Editing a minibinder against archaeal SecB

The target is the preprotein translocase subunit SecB from Archaea.

Target sequence: MIVGDKITKVDAKRGKLKRGLKIETKPEITKISSEEIFAAGEKKEGALVDFTFNISYGKSGHINLEGSLFITGEDEELKQLQKEWKKNKKINDNVFPSLLNRIFEVGLITAIPLSKTLGLPVPLQLPRVNPKQ

Starting binder sequence: SSEQRRRLRRVFKRVLRRYLPDVDLDFLDSDDPDSEFKFQQLIVLVELYGDSPEVIEAFGSYGVSPEDTRQLLRQMKILIRYFRRNQ

All structures and outcomes described here come from computation, and none was measured in an experiment.

The first mutant, Leu16Met + Gln41Asn, is predicted to improve binding. Leu16, in the binder's first helix, has no steady contact with the target, whereas the flexible methionine reaches target Leu126. In the second helix, Asn41 preserves the glutamine's hydrogen bonds to target Thr25 and the Pro123 backbone, and its packing against Phe104. The added hydrophobic contact may explain the gain, but neither edit is tested alone. Both enter the working design, the best so far, on which each new mutant is built and against which it is judged.

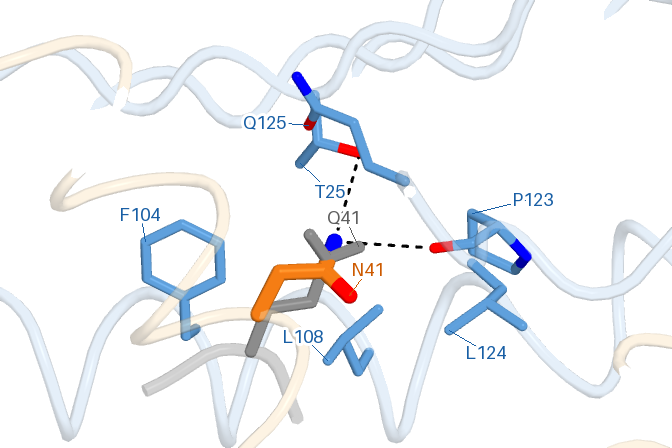
Gln41Asn is shown near target Thr25, Phe104 and Pro123, with the old side chain in gray, the new one in orange and target residues in blue. In every panel, a dashed line is a polar contact in that particular model; the discussion ignores those that don't recur across predictions.

Phe27Leu + Leu45Gln is predicted to impair binding severely. In the working design, the loop residue Phe27 rests on target Leu126 and Pro127, while Leu45 in the second helix meets target Leu108 and Leu124. The mutant cannot be placed reliably, so its contacts are unknown. Shrinking one hydrophobic side chain and making another polar could each disrupt this nonpolar packing.

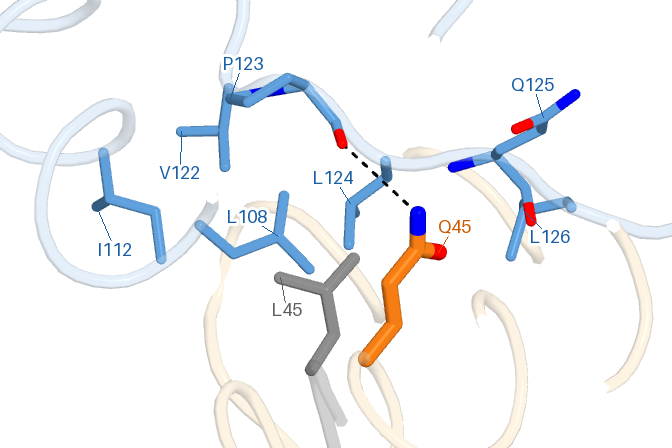
Leu45Gln is shown among target Leu108, Ile112, Val122 and Leu124.

Pro33Glu comes out ahead in the prediction and is kept. Neither residue at this position in the second helix touches the target steadily. Elsewhere, binder Arg84 gains a hydrogen bond to target Asn101, and binder Leu45 loses contact with target Leu108. Replacing proline may let the helix settle differently, though the contacts offer no direct explanation.

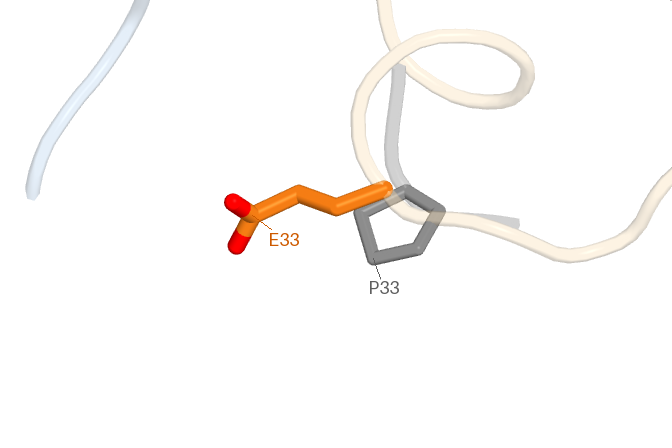
Pro33Glu is shown with no target residue near enough to draw.

Asp24Asn + Gln40Asn is predicted to diminish binding and is set aside. At loop position 24, both residues share a backbone hydrogen bond with target Pro127 and lie against Pro127 and Val129. In the second helix, the shorter Asn40 still meets target Leu100 and Phe104 but loses the glutamine's packing and hydrogen bond with Asn101. That lost reach is a plausible cause, even though binder Asn41 gains a hydrogen bond to the target's Gln125 backbone.

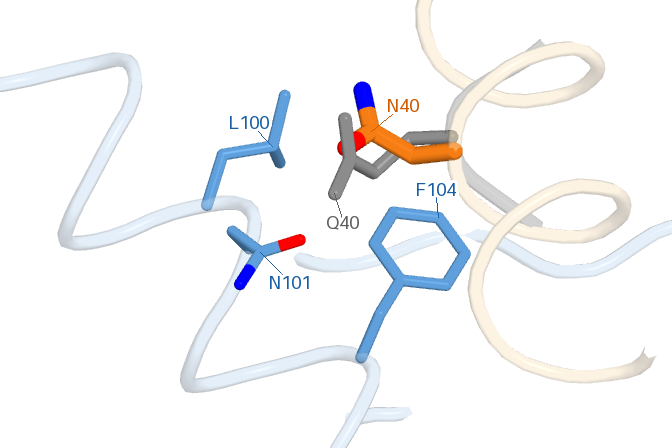
Gln40Asn appears beside target Leu100, Asn101 and Phe104.

With Val44Tyr, the binder comes out far behind in the prediction. Val44, in the second helix, nestles against Phe104, Glu105 and Leu108 on a target helix. The tyrosine mutant yields no trustworthy bound structure. A space between helices that suits a compact valine probably has too little room for a large ring.

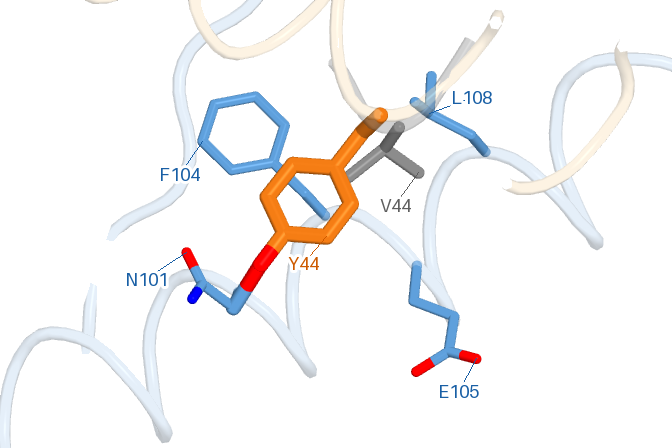
Val44Tyr is drawn with target Asn101, Phe104, Glu105 and Leu108.

Gln40Tyr is predicted to boost binding and joins the working design. Tyrosine contacts the same target residues as glutamine, Leu100, Asn101 and Phe104, but gives up the hydrogen bond to Asn101. Binder Leu48 also loses contact with target Glu105. The hydrogen bond is therefore dispensable, at least with a ring in its place. Taken with the earlier asparagine, this suggests that covering the largely hydrophobic patch matters more.

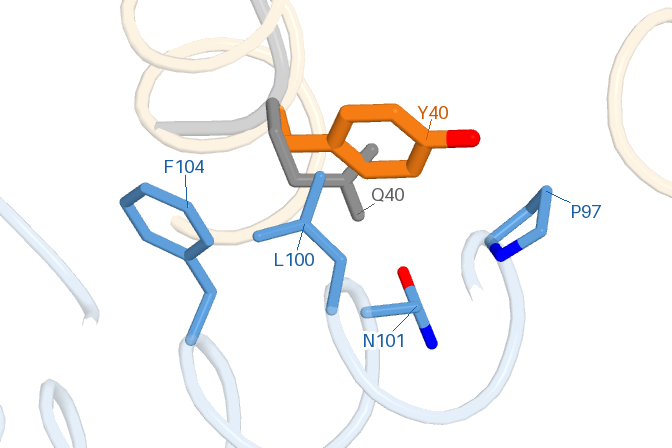
Gln40Tyr is shown next to target Pro97, Leu100, Asn101 and Phe104.

Phe27Tyr is predicted to diminish binding sharply. The binder's phenylalanine lies against target Leu126 and Pro127, and with tyrosine no dependable complex emerges. The only addition is a hydroxyl, so the ring may occupy a snug, nonpolar space that offers that group neither room nor a partner. Phe27 stays.

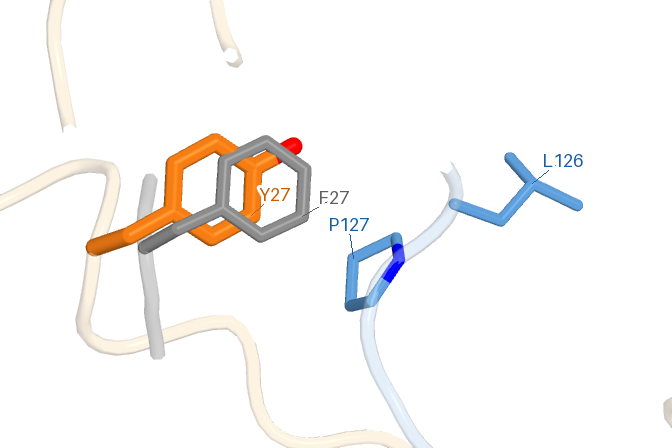
Phe27Tyr appears with target Leu126 and Pro127.

The mutant Val44Tyr + Ser61Asn falls far behind in the prediction. Tyr44 retains target Phe104 and Glu105 but trades Leu108 for packing and a hydrogen bond with Asn101. In the third helix, Asn61 keeps the backbone hydrogen bond to target Arg128 and loses the one made by the serine side chain. Either change could contribute, and a hydrogen bond gained between binder Asn41 and target Thr25 does not rescue the pair.

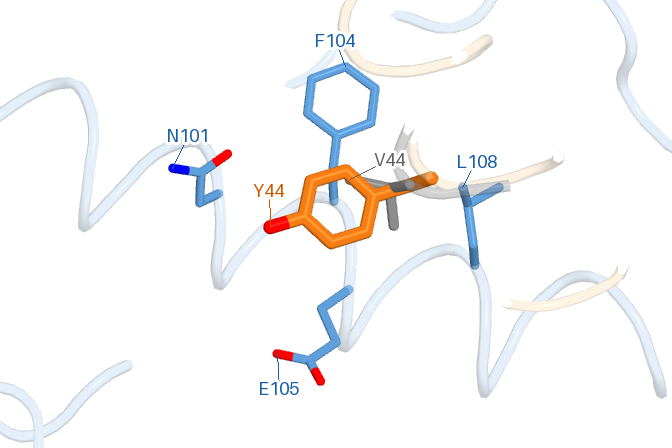
The Val44Tyr edit of this pair is shown with target Asn101, Phe104, Glu105 and Leu108.

Glu54Tyr is predicted to impair binding greatly. From the third helix, Glu54 forms a salt bridge with target Lys116 and leans on both that lysine and Val122. The mutant's placement is too uncertain to read contacts from. Tyrosine cannot supply the negative charge, so loss of the salt bridge is a likely cause, perhaps compounded by bulk.

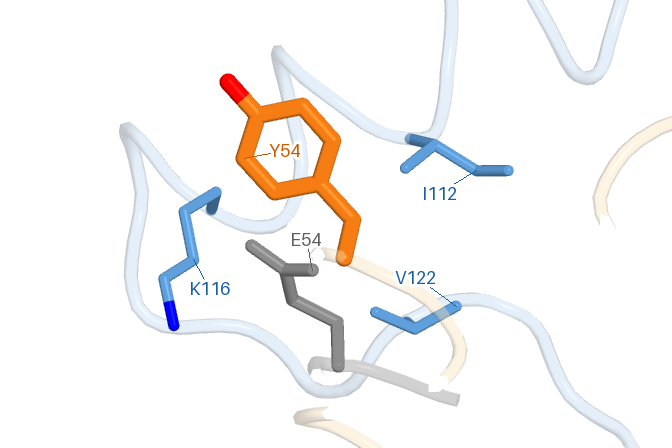
Glu54Tyr is drawn near target Ile112, Lys116 and Val122.

Val44Tyr alone, now in the design carrying Tyr40, is predicted to diminish binding steeply. The tyrosine touches target Asn101, Phe104 and Glu105 and hydrogen-bonds to the Asn101 backbone, but valine's contact with Leu108 is gone. This edit thus produces a large loss without Ser61Asn. A new hydrogen bond seems a poor exchange for a close hydrophobic fit.

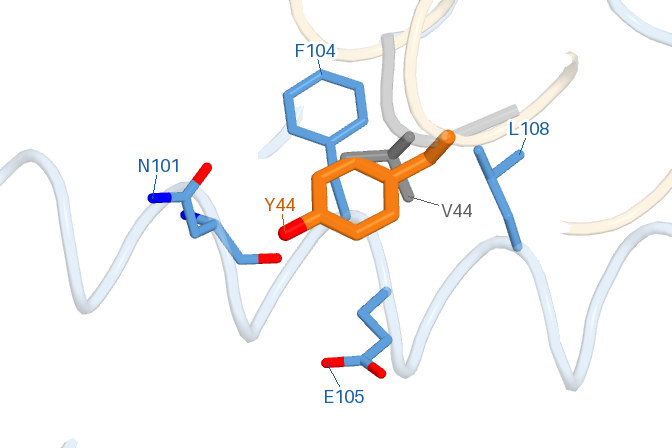
Val44Tyr appears alongside target Asn101, Phe104, Glu105 and Leu108.

Tyr62Leu leaves the binder far behind in the prediction. Tyr62, in the third helix, spreads across target Leu124, Leu126 and Arg128 and hydrogen-bonds to the Leu126 backbone. No reliable arrangement is found for the leucine mutant. Hydrophobic character alone appears insufficient along this target loop, where tyrosine offers both a broad ring and a polar tip.

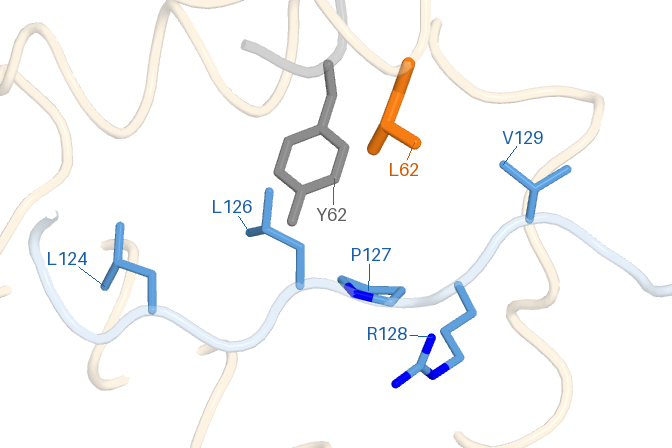
Tyr62Leu is shown by target Leu124, Leu126 and Arg128.

Ser2Arg + Glu36Leu + Gln75Glu is predicted to improve binding, and all three edits are carried forward. None of the original residues has a steady target contact. Arg2, in the first helix, now forms a salt bridge with target Asp93, and Leu36, in the second, just grazes target Leu100. Glu75, in the fourth, remains out of steady contact. The new charge pair is an appealing explanation, but its share cannot be separated from the others.

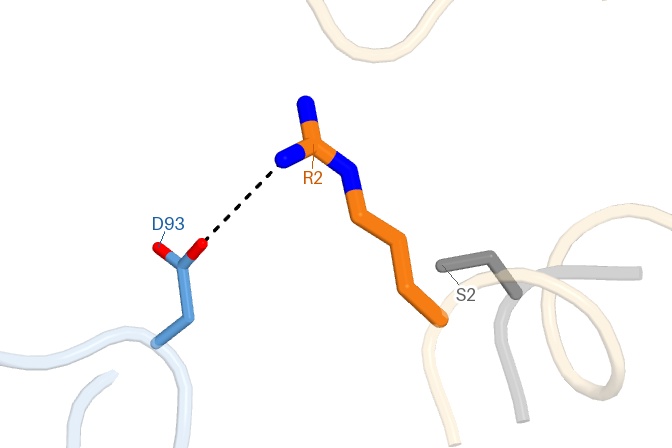
Ser2Arg is drawn with target Asp93.

Lys38His + Leu45Phe + Leu48Phe, all in the second helix, is predicted to impair binding heavily. His38 keeps the lysine's contacts with target Gln125 and Pro127 and adds a hydrogen bond to the Gln125 backbone. Phe45 extends from target Val122 and Leu124 to Leu108, Ile112 and Pro123 as well, while Phe48 keeps target Glu105 but loses Ile109. Meanwhile, the backbone hydrogen bonds of binder Asp22 and Asp24 slip from target Val129 and Pro127 to Asn130 and Arg128. The added bulk may push the two loops out of register, so extra contacts need not mean a better fit.

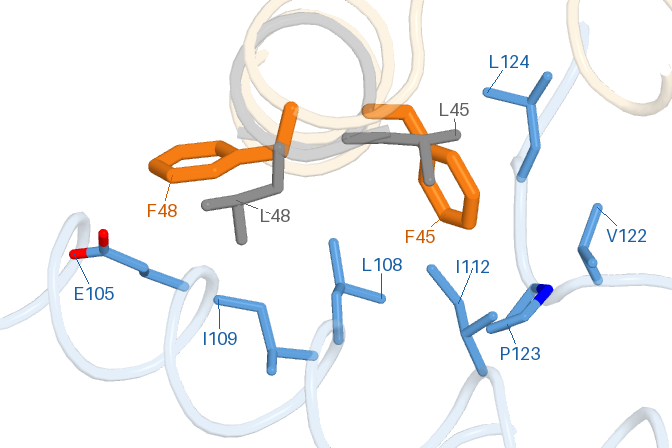
Leu45Phe and Leu48Phe are shown among target Glu105, Leu108, Ile109, Ile112, Val122 and Leu124.

Val23Ala + Phe27Val + Tyr40Leu comes out behind in the prediction. Both shortened loop residues lose target Leu126, leaving Ala23 brushing target Val129 and Val27 resting on target Pro127. The loop's backbone hydrogen bonds to Val129 and Pro127 also disappear. Leu40 retains the tyrosine's partners, and binder Leu36 and Phe59 gain packing against target Leu100 and Leu126, respectively. The contacts point toward a loosened loop, although no single edit can be blamed.

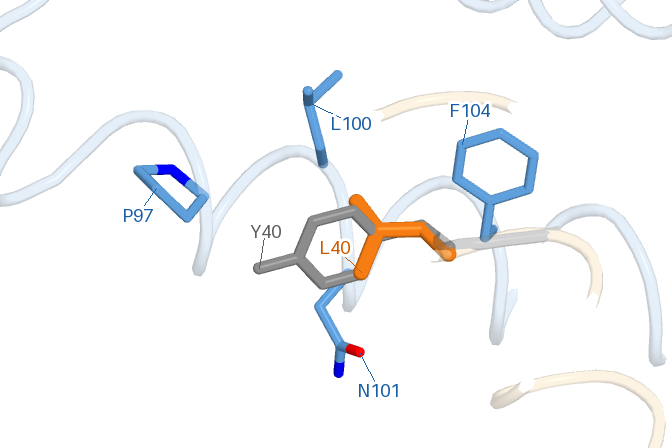
Tyr40Leu appears near target Pro97, Leu100, Asn101 and Phe104.

In the working design that now includes Arg2, Leu36 and Glu75, Val44Tyr is predicted to impair binding severely. Tyrosine once more keeps target Phe104 and Glu105, hydrogen-bonds to Asn101 and abandons Leu108. The same result in different backgrounds suggests a local problem of shape.

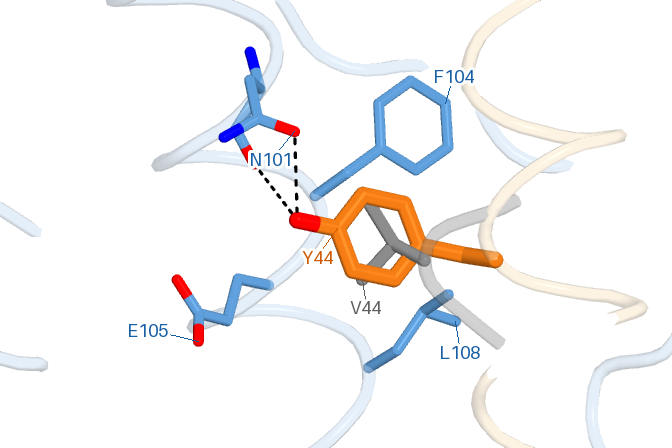
Target Asn101, Phe104, Glu105 and Leu108 are drawn around Val44Tyr.

Phe59Val is predicted to diminish binding by a wide margin. Phe59, in the third helix, sits against target Leu124, whereas valine only skims target Leu126. Binder Val23 loses Leu126, Asp24 loses its backbone bond to target Pro127, and Asp22 switches from target Val129 to Asn130. New contacts from binder Arg5 to target Asp93 and Pro97 do not compensate. The ring may help hold the target loop where the binder loop can pair with it.

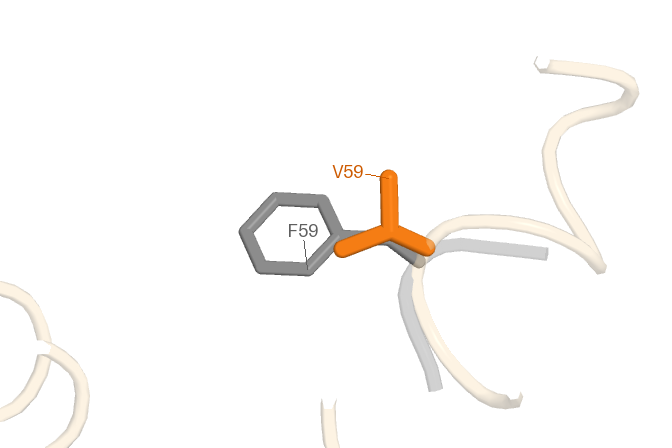
Phe59Val is shown with the old binder overlaid on the new pose and no target residue close enough to draw.

Phe27Val + Val44Tyr lands far behind in the prediction, with no credible bound structure. It removes the ring that meets target Leu126 and Pro127 and enlarges the side chain facing target Phe104, Glu105 and Leu108. Since Val44Tyr alone causes a large loss in this design, the mutant says little about Val27.

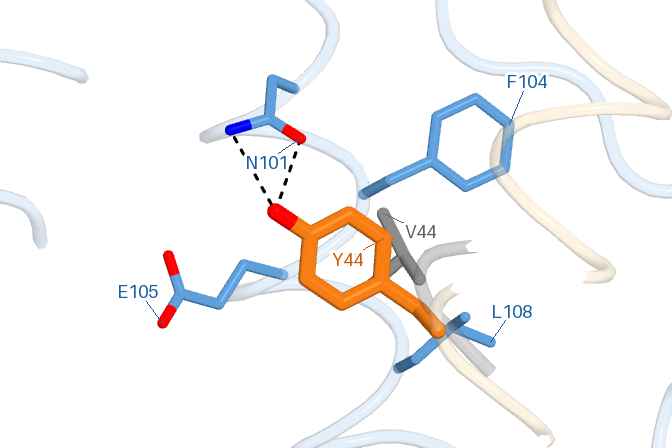
The Val44Tyr edit is pictured with target Asn101, Phe104, Glu105 and Leu108.

Asp24Glu + Phe37Leu + Tyr40Ile is predicted to impair binding and is not kept. Glu24 preserves the backbone bond and packing with target Pro127 but loses Val129. In the second helix, Leu37 still meets target Pro27, Leu100 and Phe104, and Ile40 still meets Leu100, Asn101 and Phe104. Binder Glu33 gains contact with target Phe96, while binder Asn41 loses its hydrogen bond to the target's Pro123 backbone. Smaller aliphatic side chains may cover the patch less fully than rings, but the three effects cannot be untangled.

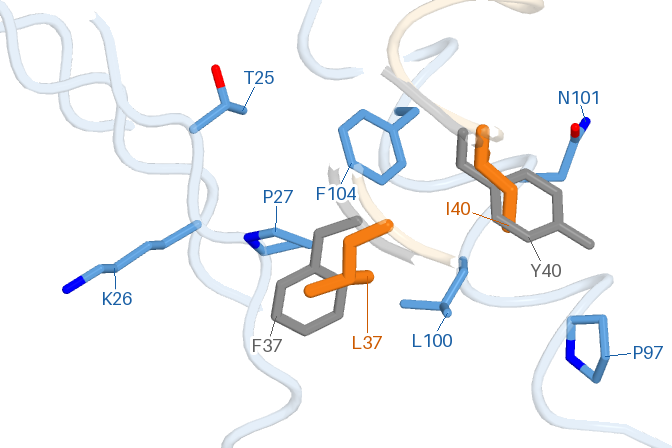
Phe37Leu and Tyr40Ile are shown with target Pro27, Leu100, Asn101 and Phe104.

The best design overall carries Ser2Arg + Leu16Met + Pro33Glu + Glu36Leu + Gln40Tyr + Gln41Asn + Gln75Glu. It comes out far ahead of the starting binder in the prediction, and its interface is modelled with confidence.

Final binder sequence: SREQRRRLRRVFKRVMRRYLPDVDLDFLDSDDEDSLFKFYNLIVLVELYGDSPEVIEAFGSYGVSPEDTRQLLREMKILIRYFRRNQ

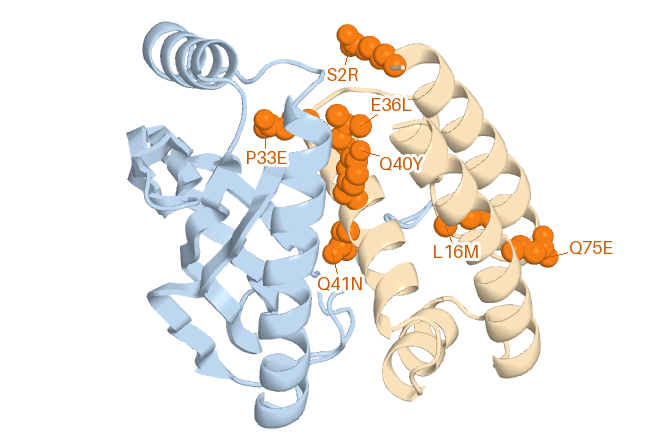
The whole final complex is shown with the target in pale blue, the binder in pale orange and the side chains that differ from the start as orange spheres.

The predictions favor a binder that engages both the target's helical surface around Leu100, Phe104 and Leu108 and its loop from Val122 to Val129. Against the helix, they favor tyrosine over glutamine at binder position 40 and a compact valine at 44, where tyrosine is consistently costly. Phe37, Asn41, Leu45 and Leu48 complete this face of the binder, with Asn41 and Leu45 reaching the target loop, though these positions were only changed alongside other edits.

Along the target loop, the predictions favor the binder's aromatic Phe27, Phe59 and Tyr62, which between them cover target Leu124, Leu126 and Pro127. Adding a hydroxyl at 27, or putting a smaller aliphatic residue at 59 or 62, is predicted to diminish binding greatly. Binder residues 22 to 24 appear to need their backbone pairing with target Val129 and Pro127 kept in register, with hydrophobic Val23 resting on target Leu126.

Around this core, the favored design has complementary charges: binder Glu54 opposite target Lys116 and, on less direct evidence, binder Arg2 opposite target Asp93. The predictions argue against giving up the charge at 54, crowding the second helix around positions 44 to 48, or trading close hydrophobic packing for an extra hydrogen bond.